The target was a bacterial DUF6285 domain-containing protein.

Target sequence: MQDRPTVLELLREVERFLQELASSLEGGRRFQALVAANAVRIVMRELEGEEDQLRQEWEALDRLLGPQPMPNLTSQLREGVKERLQELCRRINQGEADPSHPLREGIISFLWLLTRHKLQVNDPGWLERPRA

Starting minibinder sequence: DDKEIIKALFKLFLKNAIKQFSTDVDDDDDKKVLKLLKKMLKAFDKGDYKKLKKLQKKVRKKVKDIKDPLKKLSVYALFLIIPE

Backbone model:
Amino acid sequence: MQDRPTVLELLREVERFLQELASSLEGGRRFQALVAANAVRIVMRELEGEEDQLRQEWEALDRLLGPQPMPNLTSQLREGVKERLQELCRRINQGEADPSHPLREGIISFLWLLTRHKLQVNDPGWLERPRA
Amino acid sequence: DDKEIIKALFKLFLKNAIKQFSTDVDDDDDKKVLKLLKKMLKAFDKGDYKKLKKLQKKVRKKVKDIKDPLKKLSVYALFLIIPE
């Protein structure tokens, strides 16, 4: 609550500075400043998206494996998701994704969620069928 | 159609598996799996499903040696969605 500026706030200021710097430069130096600004923007987007993705993954794991208290810190959430993924691996190895198992469909859906997050596939329009 | 959707899902799962195994190239077991996954993508793009199934069996034999859960789950996904 009081820990400001946050990492994202700091990065936003760096991006703003680089964009302003680029407007006063020419040629290769301008290009380099714009590339750096874009790199900062990519990192910012990843940090903003990672926490949301981890929360979605935690909630999906709650539905698959049973609810657990969600850690408050992003670093703890990241590690906790990793630990719950290890448990999912154990259950799959023990047959809980086998044909006819009640969890199979949910596991496939979860693996799809995880894949979308890692590949940055945010809009699966091919799964949403247009009318004839 | 459903077959095209299954193929698209499998390809996305396979691309993700390749991405996951590309992040730690120092582990010998991961390097062997990555090589097989790349061969699987090549076989998939050619429509060679006989070769694809043979490569999947080789990867399945190695799944116990995979330590990272993201890598292991990316391989499990390939066993659950199988193109025809």
């Amino acid at each position: 609550m009081q820990d400001r500026p946050t990492v994202l706030e700091l990065l936003r200021e760096v991006e703003r500075f680089l964009q302003e710097l680029a407007s006063s430069l020419e040629g290769g130096r301008r290009f380099q400043a714009l590339v750096a600004a874009n790199a900062v923007r990519i990192v910012m987007r990843e940090l903003e998206g990672e926490e949301d993705q981890l929360r979605q993954e935690w909630e999906a794991l709650d539905r698959l494996l049973g609810p657990q208290p969600m850690p408050n810190l992003t670093s703890q959430l990241r590690e906790g998701v990793k630990e719950r993924l290890q448990e999912l691996c154990r259950r799959i190895n023990q047959g809980e994704a086998d044909p006819s198992h009640p969890l199979r469909e949910g596991i496939i859906s979860f693996l799809w969620l995880l894949t979308r997050h890692k590949l940055q596939v945010n809009d699966p329009g091919w799964l949403e069928r247009p009318r004839a | 159609d459903d077959k095209e959707i299954i193929k698209a899902l499998f390809k996305l799962f396979l691309k993700n598996a390749i991405k996951q195994f590309s992040t730690d190239v120092d582990d010998d077991d991961d390097k062997k799996v990555l090589k097989l996954l790349k061969k699987m993508l090549k076989a998939f793009d050619k429509g060679d499903y006989k070769k694809l199934k043979k490569l999947q069996k080789k990867v399945r034999k190695k799944v116990k040696d995979i330590k990272d859960p993201l890598k292991k789950l990316s391989v499990y996904a390939l066993f659950l969605i199988i193109p025809e």

All structures and binding effects described here, however plausible, were computed rather than measured.

## Mutant 1

The binder received p.Lys15Tyr in helix 1, where lysine had grazed the target's Leu119, and p.Lys72Gln in helix 4, where lysine had rested on the target's Cys89. The mutant ranked lower than the starting design, which remained the baseline. Tyr15 met the target's Leu119 and Trp126 and hydrogen-bonded to Asp123, while Gln72 kept Cys89. Lost contacts from the binder's Ala8, Asn16 and Lys19 may have outweighed these gains.

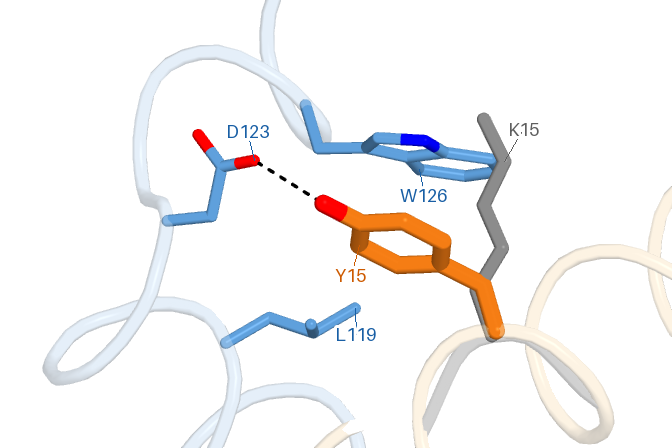
Mutation p.Lys15Tyr near the target's Leu119, Asp123 and Trp126, with the old side chain gray, the new one orange and target residues blue. Throughout, dashed lines are the polar contacts of just the one model drawn; the description keeps to bonds found in a majority of the models.

## Mutant 2

Helix 4 took p.Lys72Trp and p.Leu73Met. Lys72 had touched the target's Cys89, and Leu73 had sat among its Leu85, Leu88, Cys89 and Leu111. The pair was predicted to diminish binding sharply. No reliable complex emerged; crowding around Cys89 was possible, but neither mutation could be singled out.

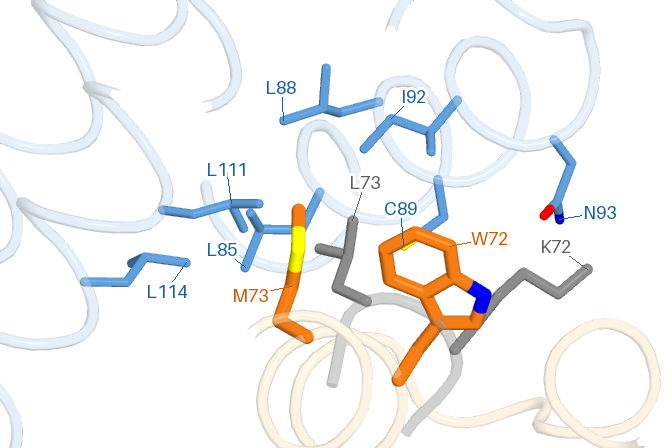
Mutations p.Leu73Met and p.Lys72Trp near the target's Leu85, Leu88, Cys89 and Leu111.

## Mutant 3

In helix 1, p.Ile5Arg replaced a contact with the target's Trp126, and p.Phe13Leu replaced a ring lying against its Leu111, Trp112 and Thr115. The result was a large predicted loss, with the binder's placement uncertain. Leucine may have underfilled the ring's hydrophobic site, though Arg5 could also have contributed.

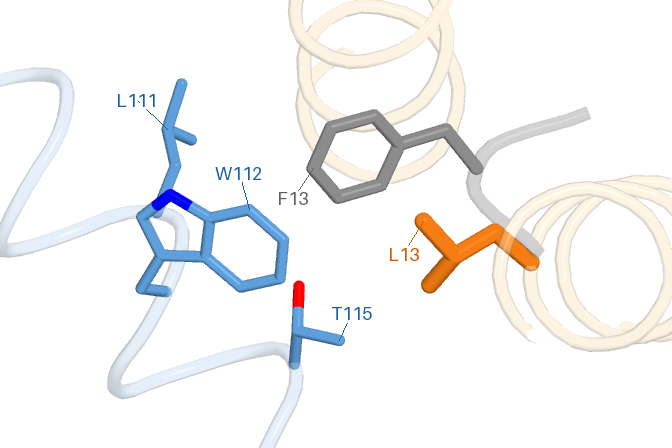
Mutation p.Phe13Leu beside the target's Leu111, Trp112 and Thr115.

## Mutant 4

Mutation p.Pro69Lys altered a helix 4 proline nestled against the target's Lys82, Leu85 and Gln86. It ranked far lower and gave no dependable binding mode. A long, flexible lysine probably could not reproduce the fit of the compact, rigid ring.

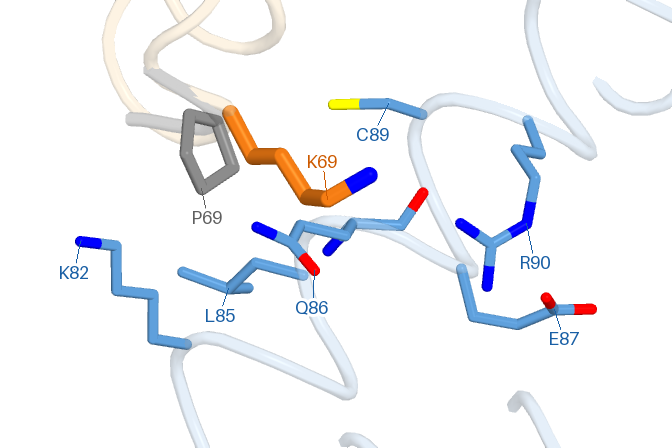
Mutation p.Pro69Lys laid onto the earlier pose, near the target's Lys82, Leu85 and Gln86.

## Mutant 5

The binder's Ile5, which leaned on the target's Trp126, underwent p.Ile5Glu. This was predicted to boost binding, and the mutant became the baseline. Glu5 held no lasting contact, the binder's Ala8 left Trp126, and its Lys19 lost a hydrogen bond to the backbone of the target's Lys118. The contacts did not explain the gain, although glutamate often stabilizes the start of a helix.

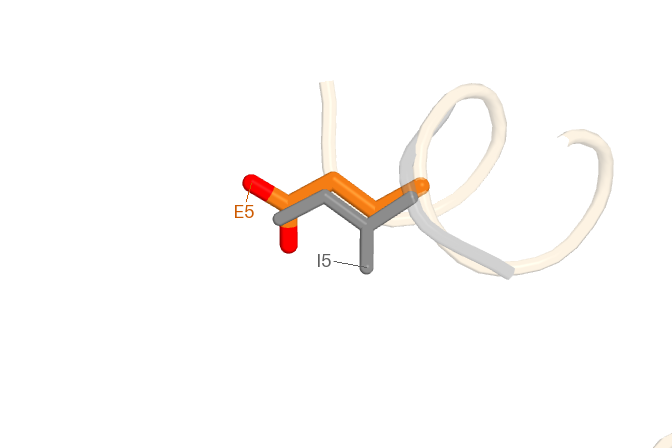
Mutation p.Ile5Glu, with no target residue close enough to be drawn.

## Mutant 6

Mutation p.Asn16Asp put a charge in helix 1, where asparagine had touched the target's Thr115. It underperformed badly in silico. Asp16 formed a salt bridge with the target's Lys118, but the binder's Leu70 lost Lys118 and Leu114, and its Leu12 lost Trp112. The ion pair seemed to come at the expense of neighboring packing.

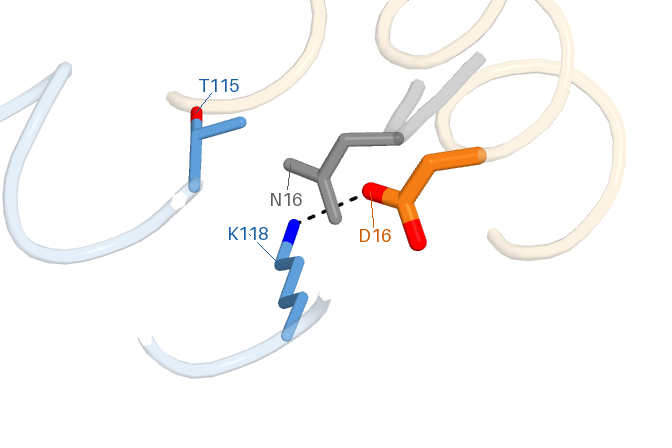
Mutation p.Asn16Asp with the target's Thr115 and Lys118.

## Mutant 7

With p.Leu73Pro, proline replaced the leucine lodged among the target's Leu85, Leu88, Cys89 and Leu111. Binding was predicted to be severely impaired, and no credible complex formed. Proline lacks a backbone amide hydrogen and likely distorted helix 4.

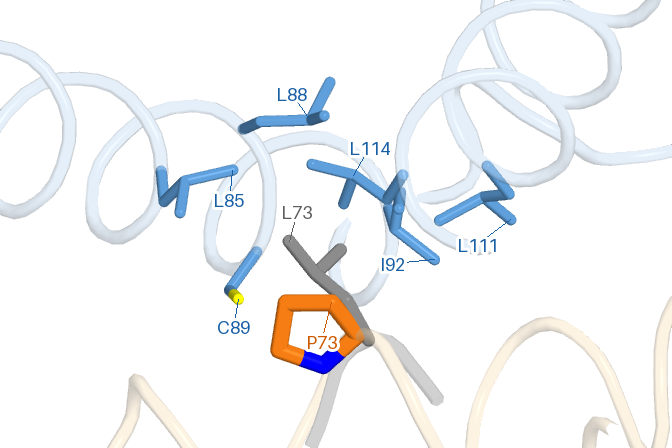
Mutation p.Leu73Pro facing the target's Leu85, Leu88, Cys89 and Leu111.

## Mutant 8

Mutation p.Asn16Phe swapped the small amide beside the target's Thr115 for an aromatic ring. The mutant ranked lower. Phe16 spread across the target's Leu114, Thr115, Lys118 and Leu119, while the binder's Leu12 came away from Leu119 and Trp126. As with aspartate, a local gain appeared to unsettle the surrounding fit.

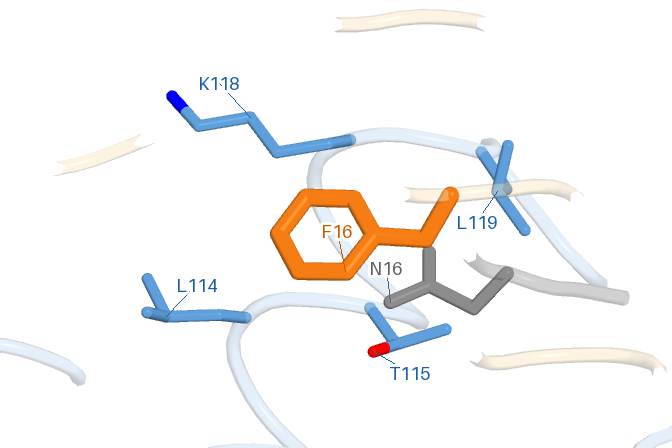
Mutation p.Asn16Phe against the target's Leu114, Thr115, Lys118 and Leu119.

## Mutant 9

The proline adjoining the target's Lys82, Leu85 and Gln86 was changed by p.Pro69Tyr. A large predicted loss followed, and the binder could not be placed reliably. Both lysine and tyrosine had now fared poorly here, suggesting a need for proline's small size or its backbone constraint.

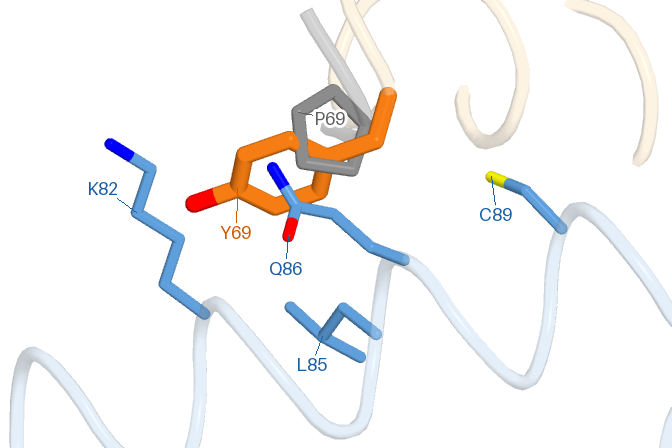
Mutation p.Pro69Tyr near the target's Lys82, Leu85 and Gln86.

## Mutant 10

In helix 1, p.Leu9Met replaced a leucine resting on the target's Trp112. The mutant outperformed the baseline in silico and took its place, retaining Glu5. Met9 touched the same tryptophan, so no new partner explained the gain. Its flexible, sulfur-containing side chain may have fitted the indole ring more closely.

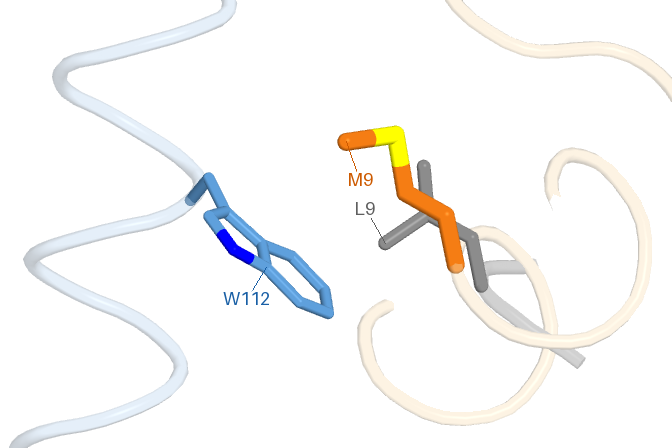
Mutation p.Leu9Met beside the target's Trp112.

## Mutant 11

This mutant combined p.Leu12Gly and p.Leu70Lys. Leu12, in helix 1, had contacted the target's Trp112, Leu119 and Trp126; Leu70, in helix 4, its Leu85, Leu114 and Lys118. Predicted binding was essentially unchanged, and the baseline stayed. Gly12 only skimmed the surface, and Lys70 kept just Leu85. New contacts may have compensated: the binder's Asn16 hydrogen-bonded to the target's Thr115, and its Lys19 reached Asn122.

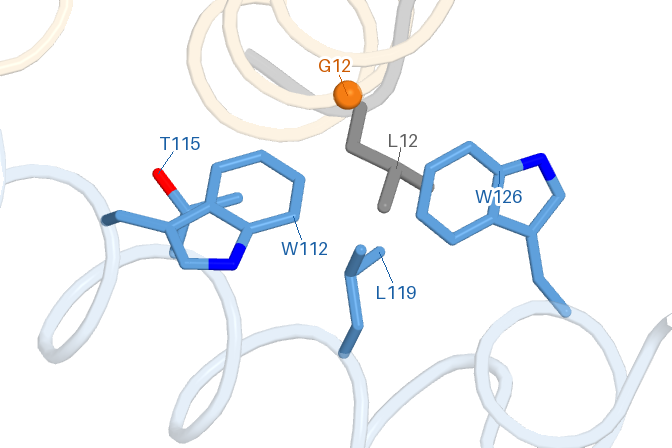
Mutation p.Leu12Gly opposite the target's Trp112, Thr115, Leu119 and Trp126.

## Mutant 12

Mutation p.Leu80Ile affected a helix 4 residue that touched the target's Ala97 and Ile108 and made a backbone hydrogen bond to Arg104. It ranked about level and was not adopted. Ile80 preserved these interactions and added the target's Ile92, while the binder's Ala77 lost Leu111 and its Asn16 lost Leu119. Either branched hydrophobic side chain seemed adequate.

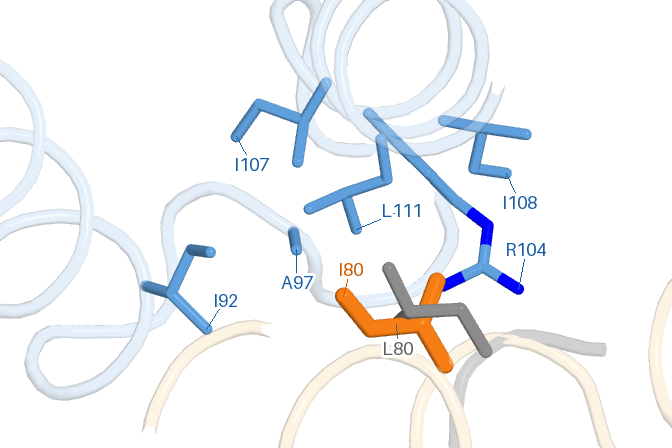
Mutation p.Leu80Ile among the target's Ile92, Ala97, Arg104 and Ile108.

## Mutant 13

Here p.Lys15Arg accompanied p.Leu73Ala. Lys15 had lain against the target's Trp126, and Leu73 against its Leu85, Leu88, Cys89 and Leu111. There was no clear predicted gain or loss, so the baseline held. Arg15 stayed on Trp126, while Ala73 retained only Leu85. Alanine perhaps sufficed by keeping the helix intact, though Arg15 could have masked a cost.

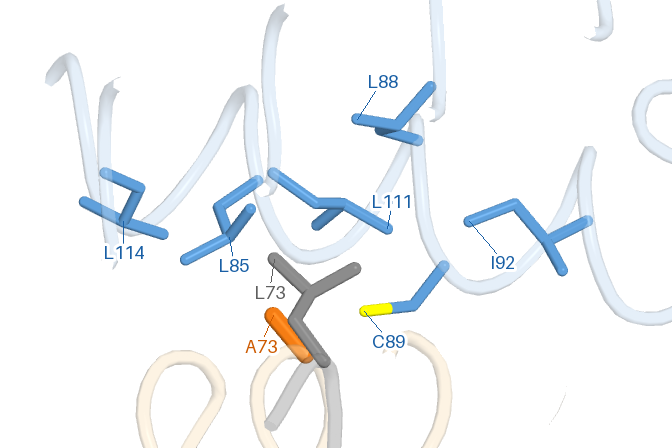
Mutation p.Leu73Ala facing the target's Leu85, Leu88, Cys89 and Leu111.

## Mutant 14

Mutation p.Leu73Gly removed the side chain from that same hydrophobic patch on the target. It was predicted to diminish binding greatly. Gly73 scarcely reached the target's Leu85, Cys89 and Leu111, and the binder's Leu70 also lost Leu85. Unlike alanine, glycine has no methyl group and favors helices poorly, which probably loosened helix 4.

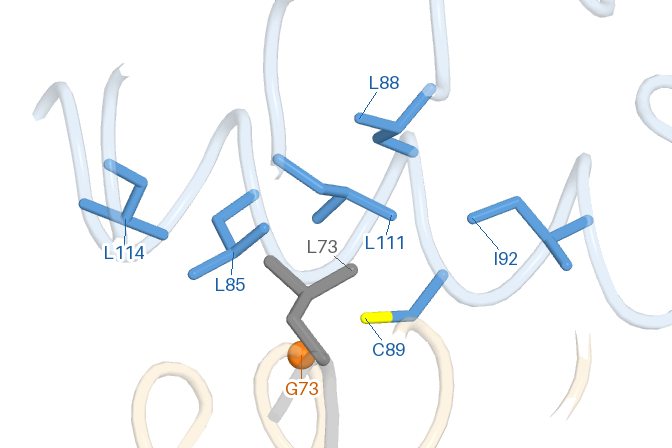
Mutation p.Leu73Gly opposite the target's Leu85, Cys89 and Leu111.

## Mutant 15

Mutations p.Leu12Ile and p.Leu73His changed the leucines facing, respectively, the target's Trp112, Leu119 and Trp126 and its patch around Leu85 and Leu111. The mutant ranked far lower, with no trustworthy arrangement of the chains. A polar ring in that patch was the likelier cause, since position 12 had accepted glycine, but neither mutation was tested alone.

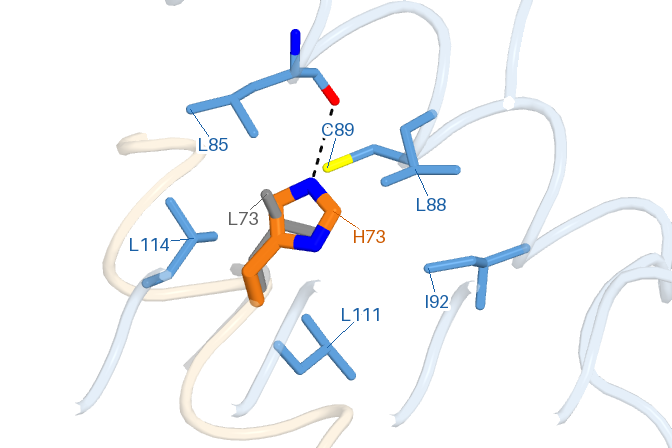
Mutation p.Leu73His near the target's Leu85, Leu88, Cys89 and Leu111.

## Mutant 16

The binder received p.Lys11Glu in helix 1, where lysine had touched the target's Trp126, and p.Thr23Phe in a loop, where threonine had no stable partner. Together they were predicted to improve binding and joined Glu5 and Met9 in the new baseline. Glu11 only brushed Trp126, while Phe23 settled against the target's Asn122. The added surface or the lysine-rich binder's reduced positive charge may have helped; their contributions were not separated.

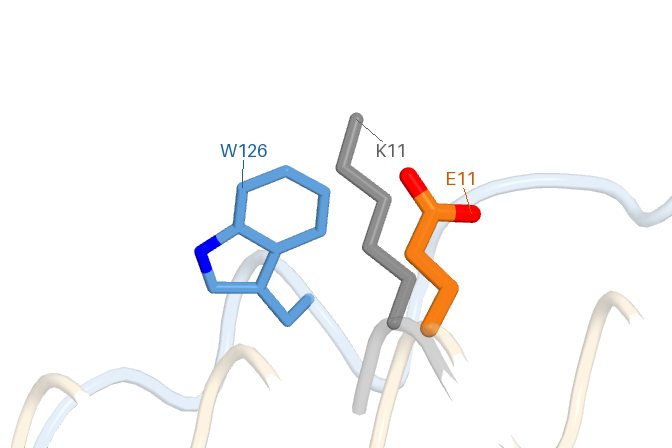
Mutation p.Lys11Glu beside the target's Trp126.

## Mutant 17

This mutant paired p.Leu12Asp with p.Leu70Tyr. Leu12 had met the target's Trp112, Leu119 and Trp126, and Leu70 its Leu85, Leu114 and Lys118. It performed on a par in silico and was not kept. Asp12 retained Leu119, hydrogen-bonded to both tryptophans and formed salt bridges with the target's Arg129 and Arg131, while Tyr70 kept leucine's partners. The polar bonds may only have repaid the cost of shielding a charge from water.

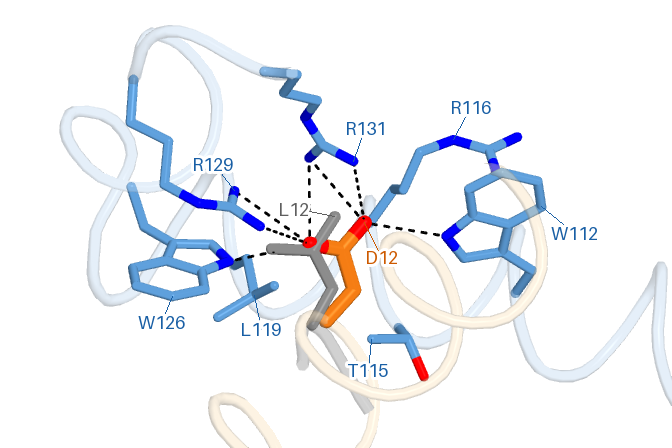
Mutation p.Leu12Asp among the target's Trp112, Leu119, Trp126, Arg129 and Arg131.

## Mutant 18

Next, p.Leu12Asp alone replaced the leucine against the target's Trp112, Leu119 and Trp126. Its rank again matched the baseline, which stood. Asp12 made the same polar bonds, the binder's Lys15 took over Lys19's salt bridge to the target's Asp123, and its Phe23 left Asn122. The similar outcome suggested that Tyr70 had been roughly neutral too.

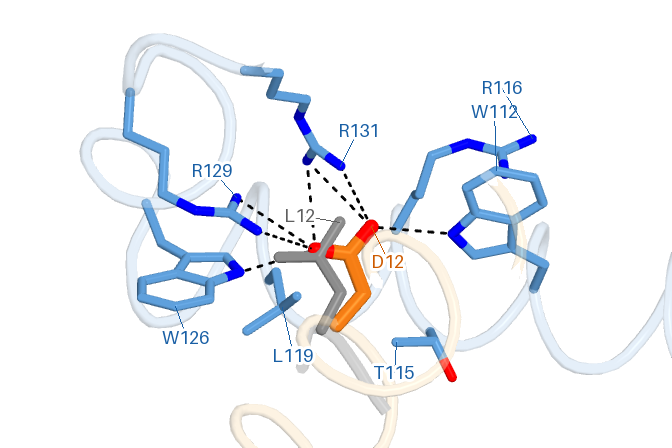
Mutation p.Leu12Asp alone, with the target's Trp112, Trp126, Arg129 and Arg131.

## Mutant 19

In helix 4, p.Ala77Glu replaced a methyl group resting on the target's Leu111. It was predicted to impair binding heavily and left the binding mode unresolved. Glutamate was probably too large and too polar for this close hydrophobic contact.

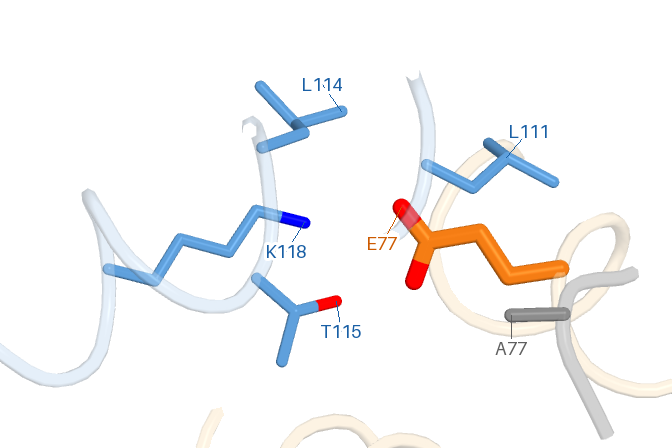
Mutation p.Ala77Glu near the target's Leu111, Leu114, Thr115 and Lys118.

## Final design and target preferences

Mutant 16 was the best design, carrying p.Ile5Glu, p.Leu9Met, p.Lys11Glu and p.Thr23Phe. It ranked far higher than the start, with a confidently modelled interface.

Final sequence: DDKEEIKAMFELFLKNAIKQFSFDVDDDDDKKVLKLLKKMLKAFDKGDYKKLKKLQKKVRKKVKDIKDPLKKLSVYALFLIIPE

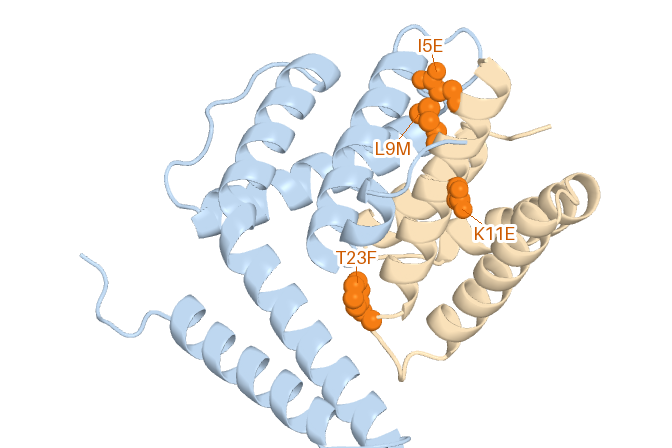
The final complex, with the target pale blue, the binder pale orange and the mutated side chains as orange spheres.

The predictions favored an intact, largely hydrophobic helix 4. The binder's Pro69 and Leu73 covered the target's Leu85 region, Tyr76 (never varied) met Cys89 and Ile92, Ala77 met Leu111, and leucine or isoleucine at 80 met Ile108. Position 73 accepted alanine, at least alongside Arg15.

On helix 1, they favored Met9 against the target's Trp112, Phe13 against Leu111, Trp112 and Thr115, and small, neutral Asn16 against Thr115. Binder positions 12 and 70 were permissive. At the periphery, Glu5 was favored, as was Glu11 together with Phe23.

The predictions argued against lysine or tyrosine at binder position 69, proline or glycine at 73, glutamate at 77, and aspartate or phenylalanine at 16. Leu13, Trp72, Met73 and His73 were suspect but appeared only in combinations. Added contacts, even salt bridges, brought no predicted gain when the neighboring packing suffered.